Varying a minibinder against a tail fiber assembly protein

A phenylalanine on a loop, with a histidine beside it, marks one end of the binding site on this tail fiber assembly protein from Burkholderiaceae. From there the site runs along a strand and past a helix to a patch rich in arginine and lysine. Nothing here was measured: all structures and effects on binding are a model's predictions.

Target sequence: MGQKYARLDDERRIVSFYDEAFHSKAEIPEGVVKISDDDHAALLDGQSQGKCMALCEQGRPAFVEHRPRSIEEVLDVARRKRKRLLDESDRIVTRHRDQVDEGIATTLTDEQYRDVLRYRRELRDLPDQPGFPNIEWPAAPGT

Starting minibinder, 91 residues: SKFRVTLKDGDEIKTKEINGNGEKLELESKDGNKFAFSLKKKKDAVFVTWESEYTGSFTETPFPSLEEAAEQLRKNVKYTLGADLTIEEVD

Backbone model:
């Protein structure tokens, strides 16, 4: 017999569930709200469809809008993408330089190598573009 | 207990093992979306903590089995990352 509970944050959003079948009384914090098995299933199903789980004042399932991403979060995502693309291109540049330094035939032509360097410069300059990060990303050479 | 986690993101497939003691696994899609979770196994039950930028943090949510925990995570990861998650228990 597993009575289920939800713990709420200050905005009545659900942050955790508890169930007496799996939690001792000492493990269940104060201030939790009892929920039925049907309401628990509905809440988890709604979350899997992208909804934020909450309880209304009557203690029943409510779904609220996601918090919008802050400008800092949007910028961070874009900076991580830029770093990833630069890191991926590093292997190409390193290989070409090693081949030149060793004096062997290069995998890339001079023109292809310059295209890679231009791509990397465009990536480095992206944060300076008006409207960053809502901009068109440069295409990798050989696309 | 250990768990083998596989993430298929388009043609890219990544596999990692994590411990069932709350070890955190951070996942990221090609587009930079993030999802993190951990598993704690207690007897047959699996306690899941998960986190995404959109829905916030959920701590130690109980499931009666790995199968049920994995299905919930699969749905959440599909929504958040657009990727296919599978989890299996290993020794």

In the starting model, binder A45, F47 and P62 surrounded that phenylalanine, target F22. The binder's sixth strand paired with the target strand at V15, its helix lay along target L44 to G50, and its fourth strand and nearby loops faced target R69, R80 and R84. A script chose the changes, applying each set to the current lead, the best design up to that point.

Round 1 made A45G in the binder's fifth strand, and predicted binding was reduced. The alanine had rested against target F22, whereas the glycine variant could not be placed reliably on the target. Losing the methyl group may have removed a useful contact or loosened the strand. The starting design remained the current lead.

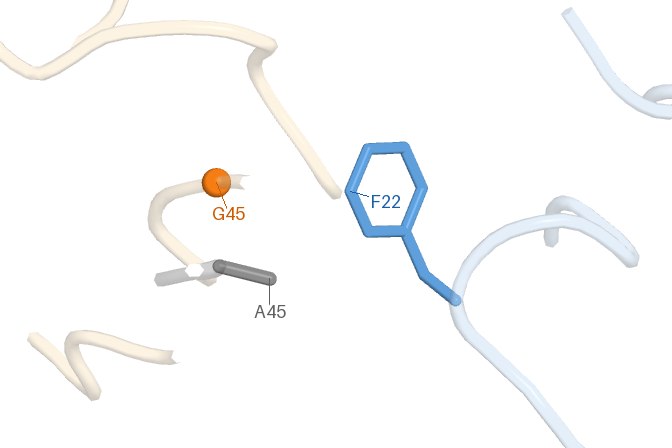
Binder A45G beside target F22, with the old side chain in gray, the new one in orange and target residues in blue. In every panel, a dashed line is a polar contact in that particular model; the text counts only contacts that most of the models share.

Round 2 made F47I in the same strand, and the modelled interaction got stronger. The phenylalanine had touched target F22 and H23, while isoleucine made no lasting contact. Elsewhere, binder K42 gained a hydrogen bond to the F22 backbone. The smaller, strand-favoring residue perhaps let its neighbors settle around the target loop. This variant became the current lead.

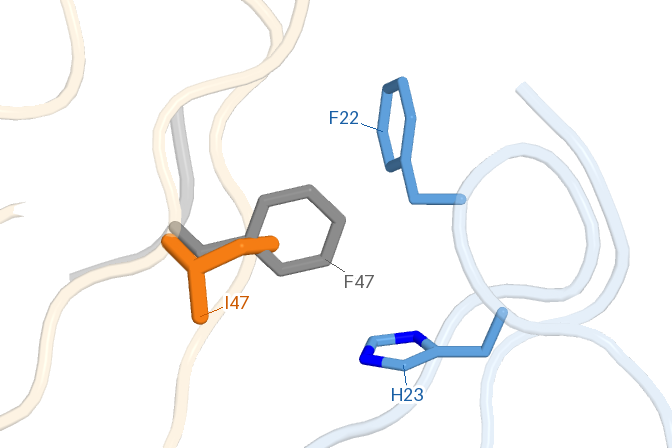
Binder F47I with target F22 and H23.

Round 3 combined T61A in the sixth strand with N76S in the helix, and the pair was predicted to stabilize the complex. Alanine kept the threonine's contact with target F17. Serine formed a hydrogen bond to target Q47, which the asparagine had only grazed, and binder Q72 also bonded to Q47. Either change could have been responsible, and both were carried forward.

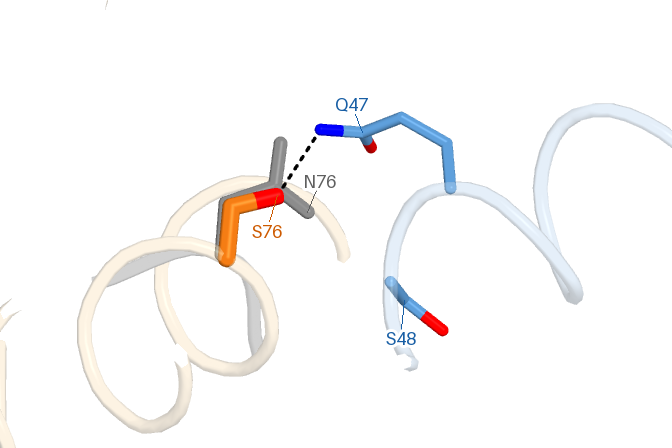
Binder N76S with target Q47 and S48.

Round 4 tried A45L and, in the sixth strand, F58V, leaving predicted binding essentially unchanged. Leucine met target F22 as alanine had, and valine, like the phenylalanine before it, only brushed the target around I14 and V15. Apparently position 58 did not need an aromatic ring. Neither change was kept.

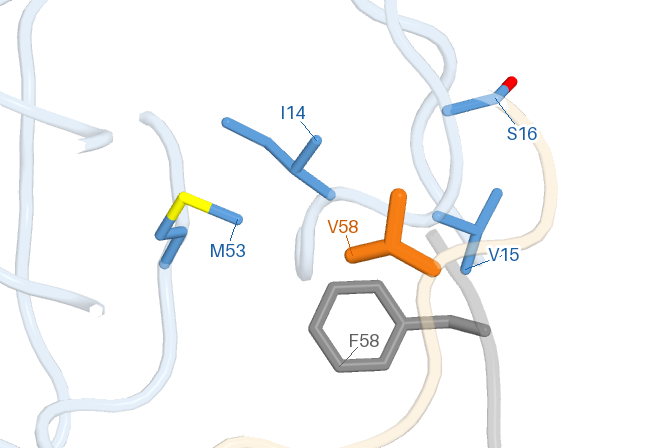
Binder F58V with target I14, V15, S16 and M53.

Round 5 introduced K14H in the second strand, K30F in a loop and P62D in the sixth strand. The modelled interaction stayed about as strong. Histidine removed a positive charge near target R84, and phenylalanine lay against target R84 and L85. Aspartate gave up the proline's contacts with target F17 and Y18 but hydrogen-bonded to H23 and the D19 backbone. Gains and losses may have cancelled, and the current lead stood.

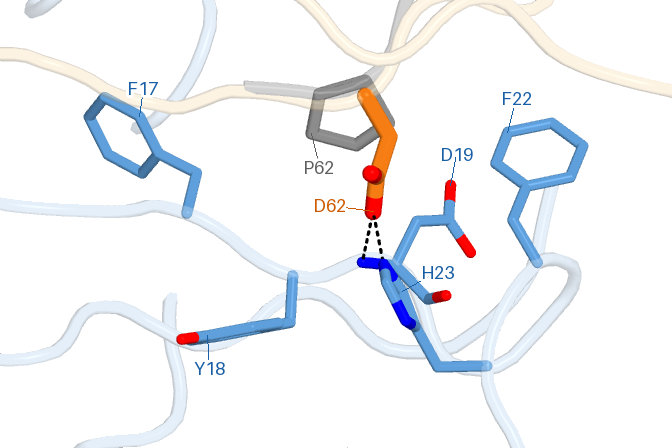
Binder P62D among target F17, Y18, D19, F22 and H23.

Round 6 shortened a binder loop residue with E53D, which was expected to leave affinity much the same. Both acids formed a salt bridge with target R80, whose long, flexible side chain could presumably accommodate either length. Glutamate stayed.

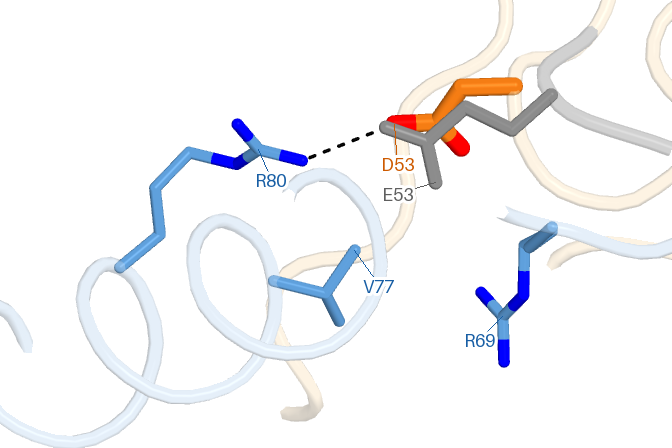
Binder E53D with target R69, V77 and R80.

Round 7 brought together K42G in the fourth strand, S57L in the sixth and Q72Y in the helix. Predicted binding was greatly reduced. Glycine lost the lysine's salt bridge to target E27 and its hydrogen bond to the F22 backbone. Tyrosine still touched target L44 but lacked the glutamine's bond to its backbone, and position 57 made no stable contact either way. The binder also shifted on the target, plausibly because those polar anchors were gone. The set was discarded.

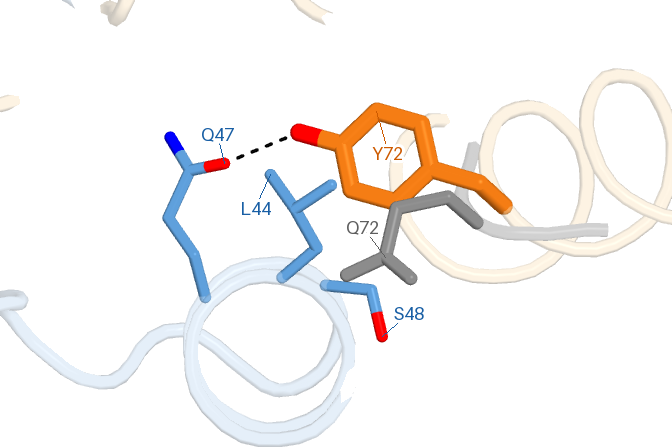
Binder Q72Y with target L44, Q47 and S48.

Round 8 made E12Q in the second strand, with no clear effect on predicted binding. The glutamate had paired with target R84 while sitting near the like charge of target E88. Glutamine gave up both the attraction and the repulsion for a hydrogen bond to E88, seemingly an even trade. It was not adopted.

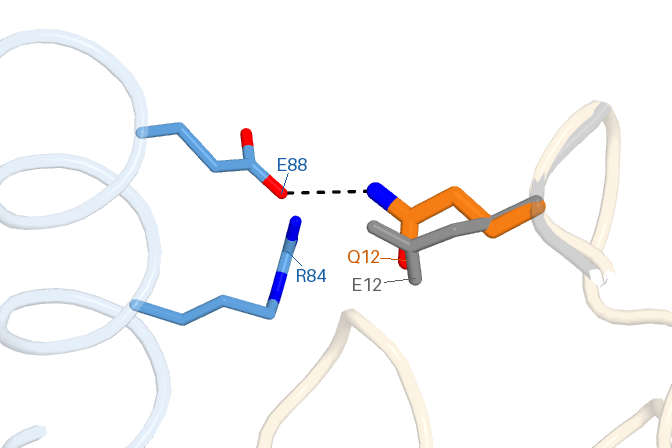
Binder E12Q with target R84 and E88.

Round 9 tested E60Q in the sixth strand, P64Y in the following loop and K75Y in the helix. Together they were predicted to destabilize the complex. Glutamine kept the backbone pairing with target F17 but lost touch with S16. The tyrosines preserved contacts with target F22 and S48, and binder Y64 also reached target M1 and D19. Binder S76, however, lost its bond to target Q47. Those losses, or giving up a rigid proline, may have outweighed the additions. The current lead was retained.

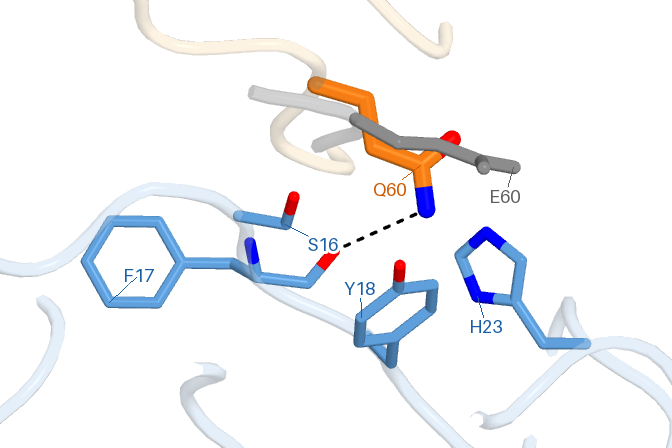
Binder E60Q with target S16, F17, Y18 and H23.

Round 10 made K75N alone, and predicted binding improved. Asparagine sat against target S48 just as lysine had, so the local contact did not explain the result. Farther away, binder Y54 gained contact with target H66, and binder T55 formed a backbone hydrogen bond with target R67, suggesting a better seated loop. The change joined the current lead.

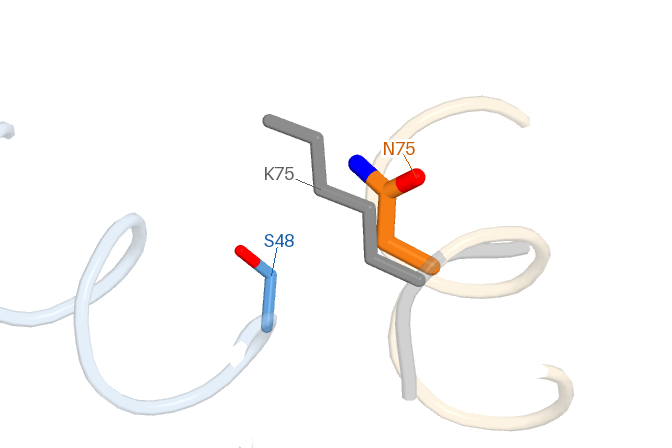
Binder K75N beside target S48.

Round 11 combined the loop change D31E with F58T and S76N, a set expected to enhance affinity. Glutamate kept the aspartate's salt bridge to target K81 and, being longer, also lay against that lysine. Threonine only skimmed target I14 and V15, and the restored asparagine bonded to target Q47 as serine had. Binder Y54 and Y79 gained hydrogen bonds to target H66 and Q49, respectively. No single change could be credited, and all three were carried forward.

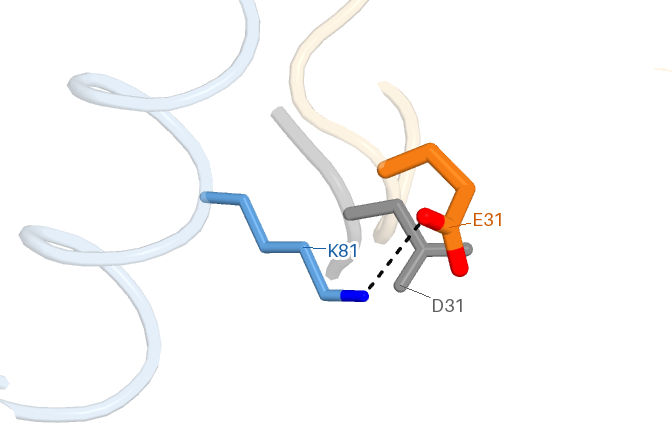
Binder D31E beside target K81.

Round 12 paired E31N with K34L in the fourth strand, and the modelled interaction became much weaker. Neutral asparagine lost the salt bridge to target K81 and hardly reached it. Leucine stayed against target R80 and removed the lysine's like charge, but binder K30 and Y54 lost their backbone hydrogen bonds to target R84 and H66. The hold on the basic patch appeared to have loosened, and the pair was dropped.

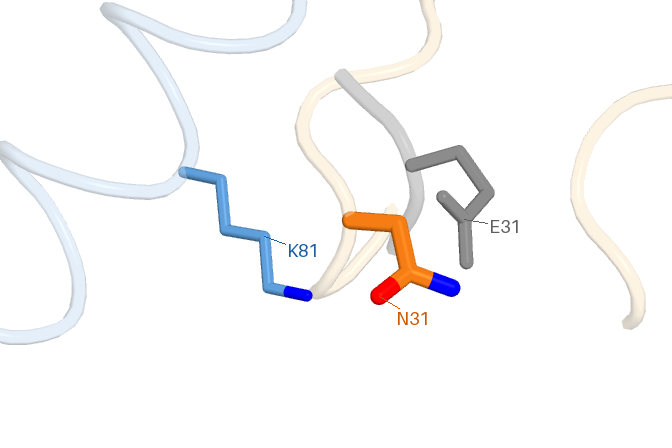
Binder E31N beside target K81.

Round 13 placed S57M and T58V side by side in the sixth strand, reducing predicted binding. Methionine reached target R13, whereas serine had lightly touched C52, and valine made only a glancing contact with target V15. In the preceding binder loop, Y54 and T55 lost their backbone bonds to target H66 and R67. The more hydrophobic pair may have pulled that loop out of position. Neither was kept.

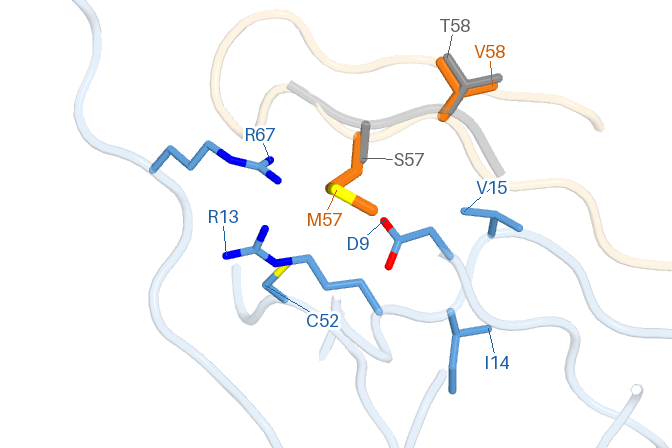
Binder S57M and T58V with target R13, I14, V15, C52 and R67.

Round 14 replaced two prolines through P62A and P64Y, and this was predicted to destabilize the complex severely. Binder P62 had nestled among target F17, Y18, F22 and H23, but alanine reached only F22. Tyrosine kept the contact with F22 and bonded to target D19, while binder K42 lost its salt bridge to target E27. Because proline restricts the backbone, removing both may have cost shape as well as contact. The current lead stayed in place.

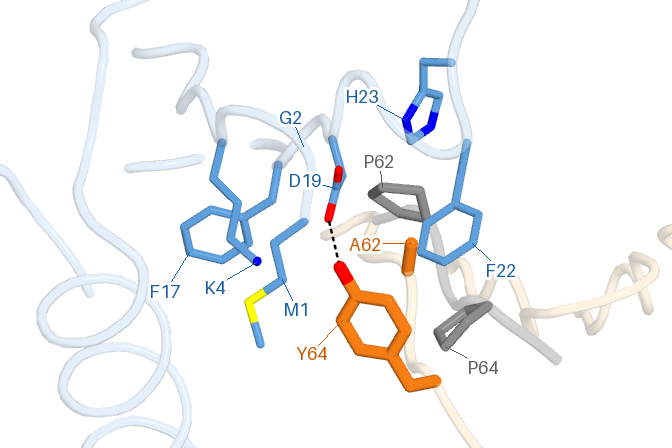
Binder P62A and P64Y with target M1, F17, D19, F22 and H23.

Round 15 tried Y54E with N75K, and predicted binding was about the same. Glutamate preserved both the tyrosine's contact with target H66 and its backbone hydrogen bond there, which needs no particular side chain. Lysine leaned more fully on target S48 than asparagine had. The variant was set aside.

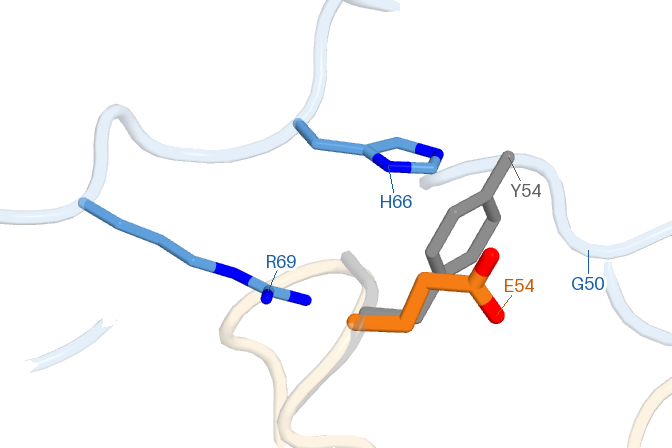
Binder Y54E with target G50, H66 and R69.

Round 16 combined Y54L, P62A and N75K, and the modelled interaction held roughly steady. Leucine also maintained the contacts with target H66, lysine again met target S48, and alanine again touched only target F22. Losing binder P62 was thus tolerable in this company, which hinted that P64Y, or the loss of both prolines at once, mattered in round 14. These changes were not retained.

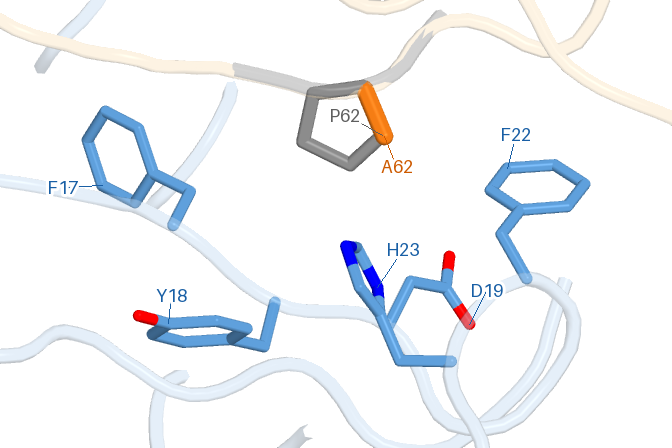
Binder P62A among target F17, Y18, D19, F22 and H23.

Round 17 made N75M, and expected affinity was essentially unchanged. Methionine, like asparagine, only grazed target S48, a small polar residue that probably offered little surface for a hydrophobic side chain to bury. Asparagine remained.

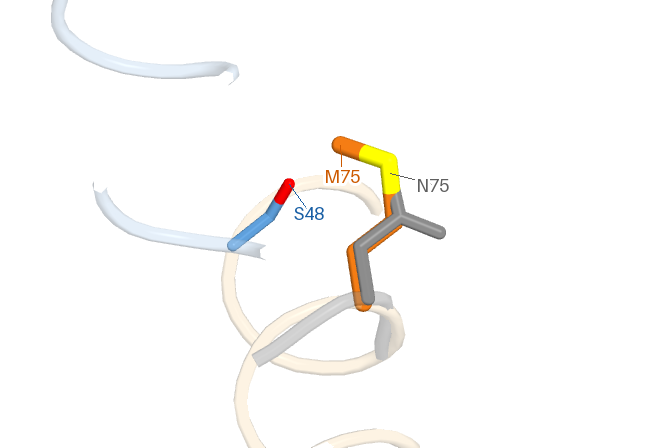
Binder N75M beside target S48.

Round 18 made K34L alone, and the modelled interaction got weaker. Leucine touched target R80 without the lysine's like charge, yet binder Y54 lost its hold on target H66 and binder T55 left target C52. The lysine may have helped position that loop, although the contacts did not show how. The larger decline in round 12 suggested that E31N had added a cost of its own. Lysine was kept.

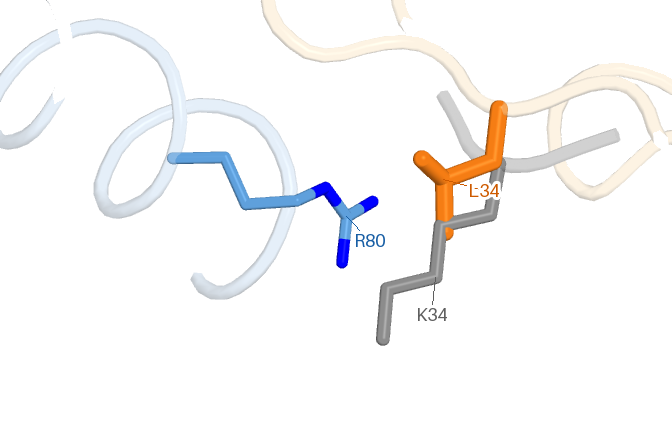
Binder K34L beside target R80.

The best design overall came from round 11. It carried D31E, F47I, F58T, T61A and K75N, with position 76 back at its original asparagine. Its predicted binding was greatly improved over the start, and its interface was modelled with confidence.

Final sequence: SKFRVTLKDGDEIKTKEINGNGEKLELESKEGNKFAFSLKKKKDAVIVTWESEYTGSTTEAPFPSLEEAAEQLRNNVKYTLGADLTIEEVD

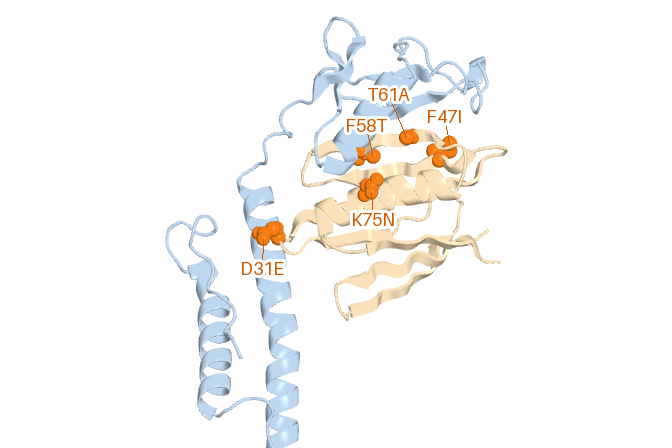
The whole final complex, with the target in pale blue, the binder in pale orange and side chains that differ from the start as orange spheres.

The predictions favor a binder that pairs its backbone with target V15 and F17, here through E60, and surrounds target F22 with compact residues such as A45, A61, P62 and P64. Nearby, they prefer isoleucine to phenylalanine at binder position 47, and the best design kept K42 within reach of target E27. Along the target helix, binder F63, W50 and Y79 supplied aromatic surface, while Q72 and N76 supplied hydrogen bonds to target L44 and Q47. Asparagine beat lysine at binder position 75 when tested alone, though methionine did about as well.

At the basic patch, the predictions favor glutamate at binder position 31 facing target K81, and either acid at 53 facing target R80. They also favor keeping the backbone of binder residues 54 and 55 against target H66 and R67, with considerable freedom in the side chain at 54. On the binder, they argue against glycine at 45 and against leucine at 34, even though it removes an apparent charge clash. Less directly, since the evidence came from combined changes, they discourage removing the charge at 31, placing tyrosine at 64, making 57 and 58 both hydrophobic, and stripping the polar anchors at 42 and 72.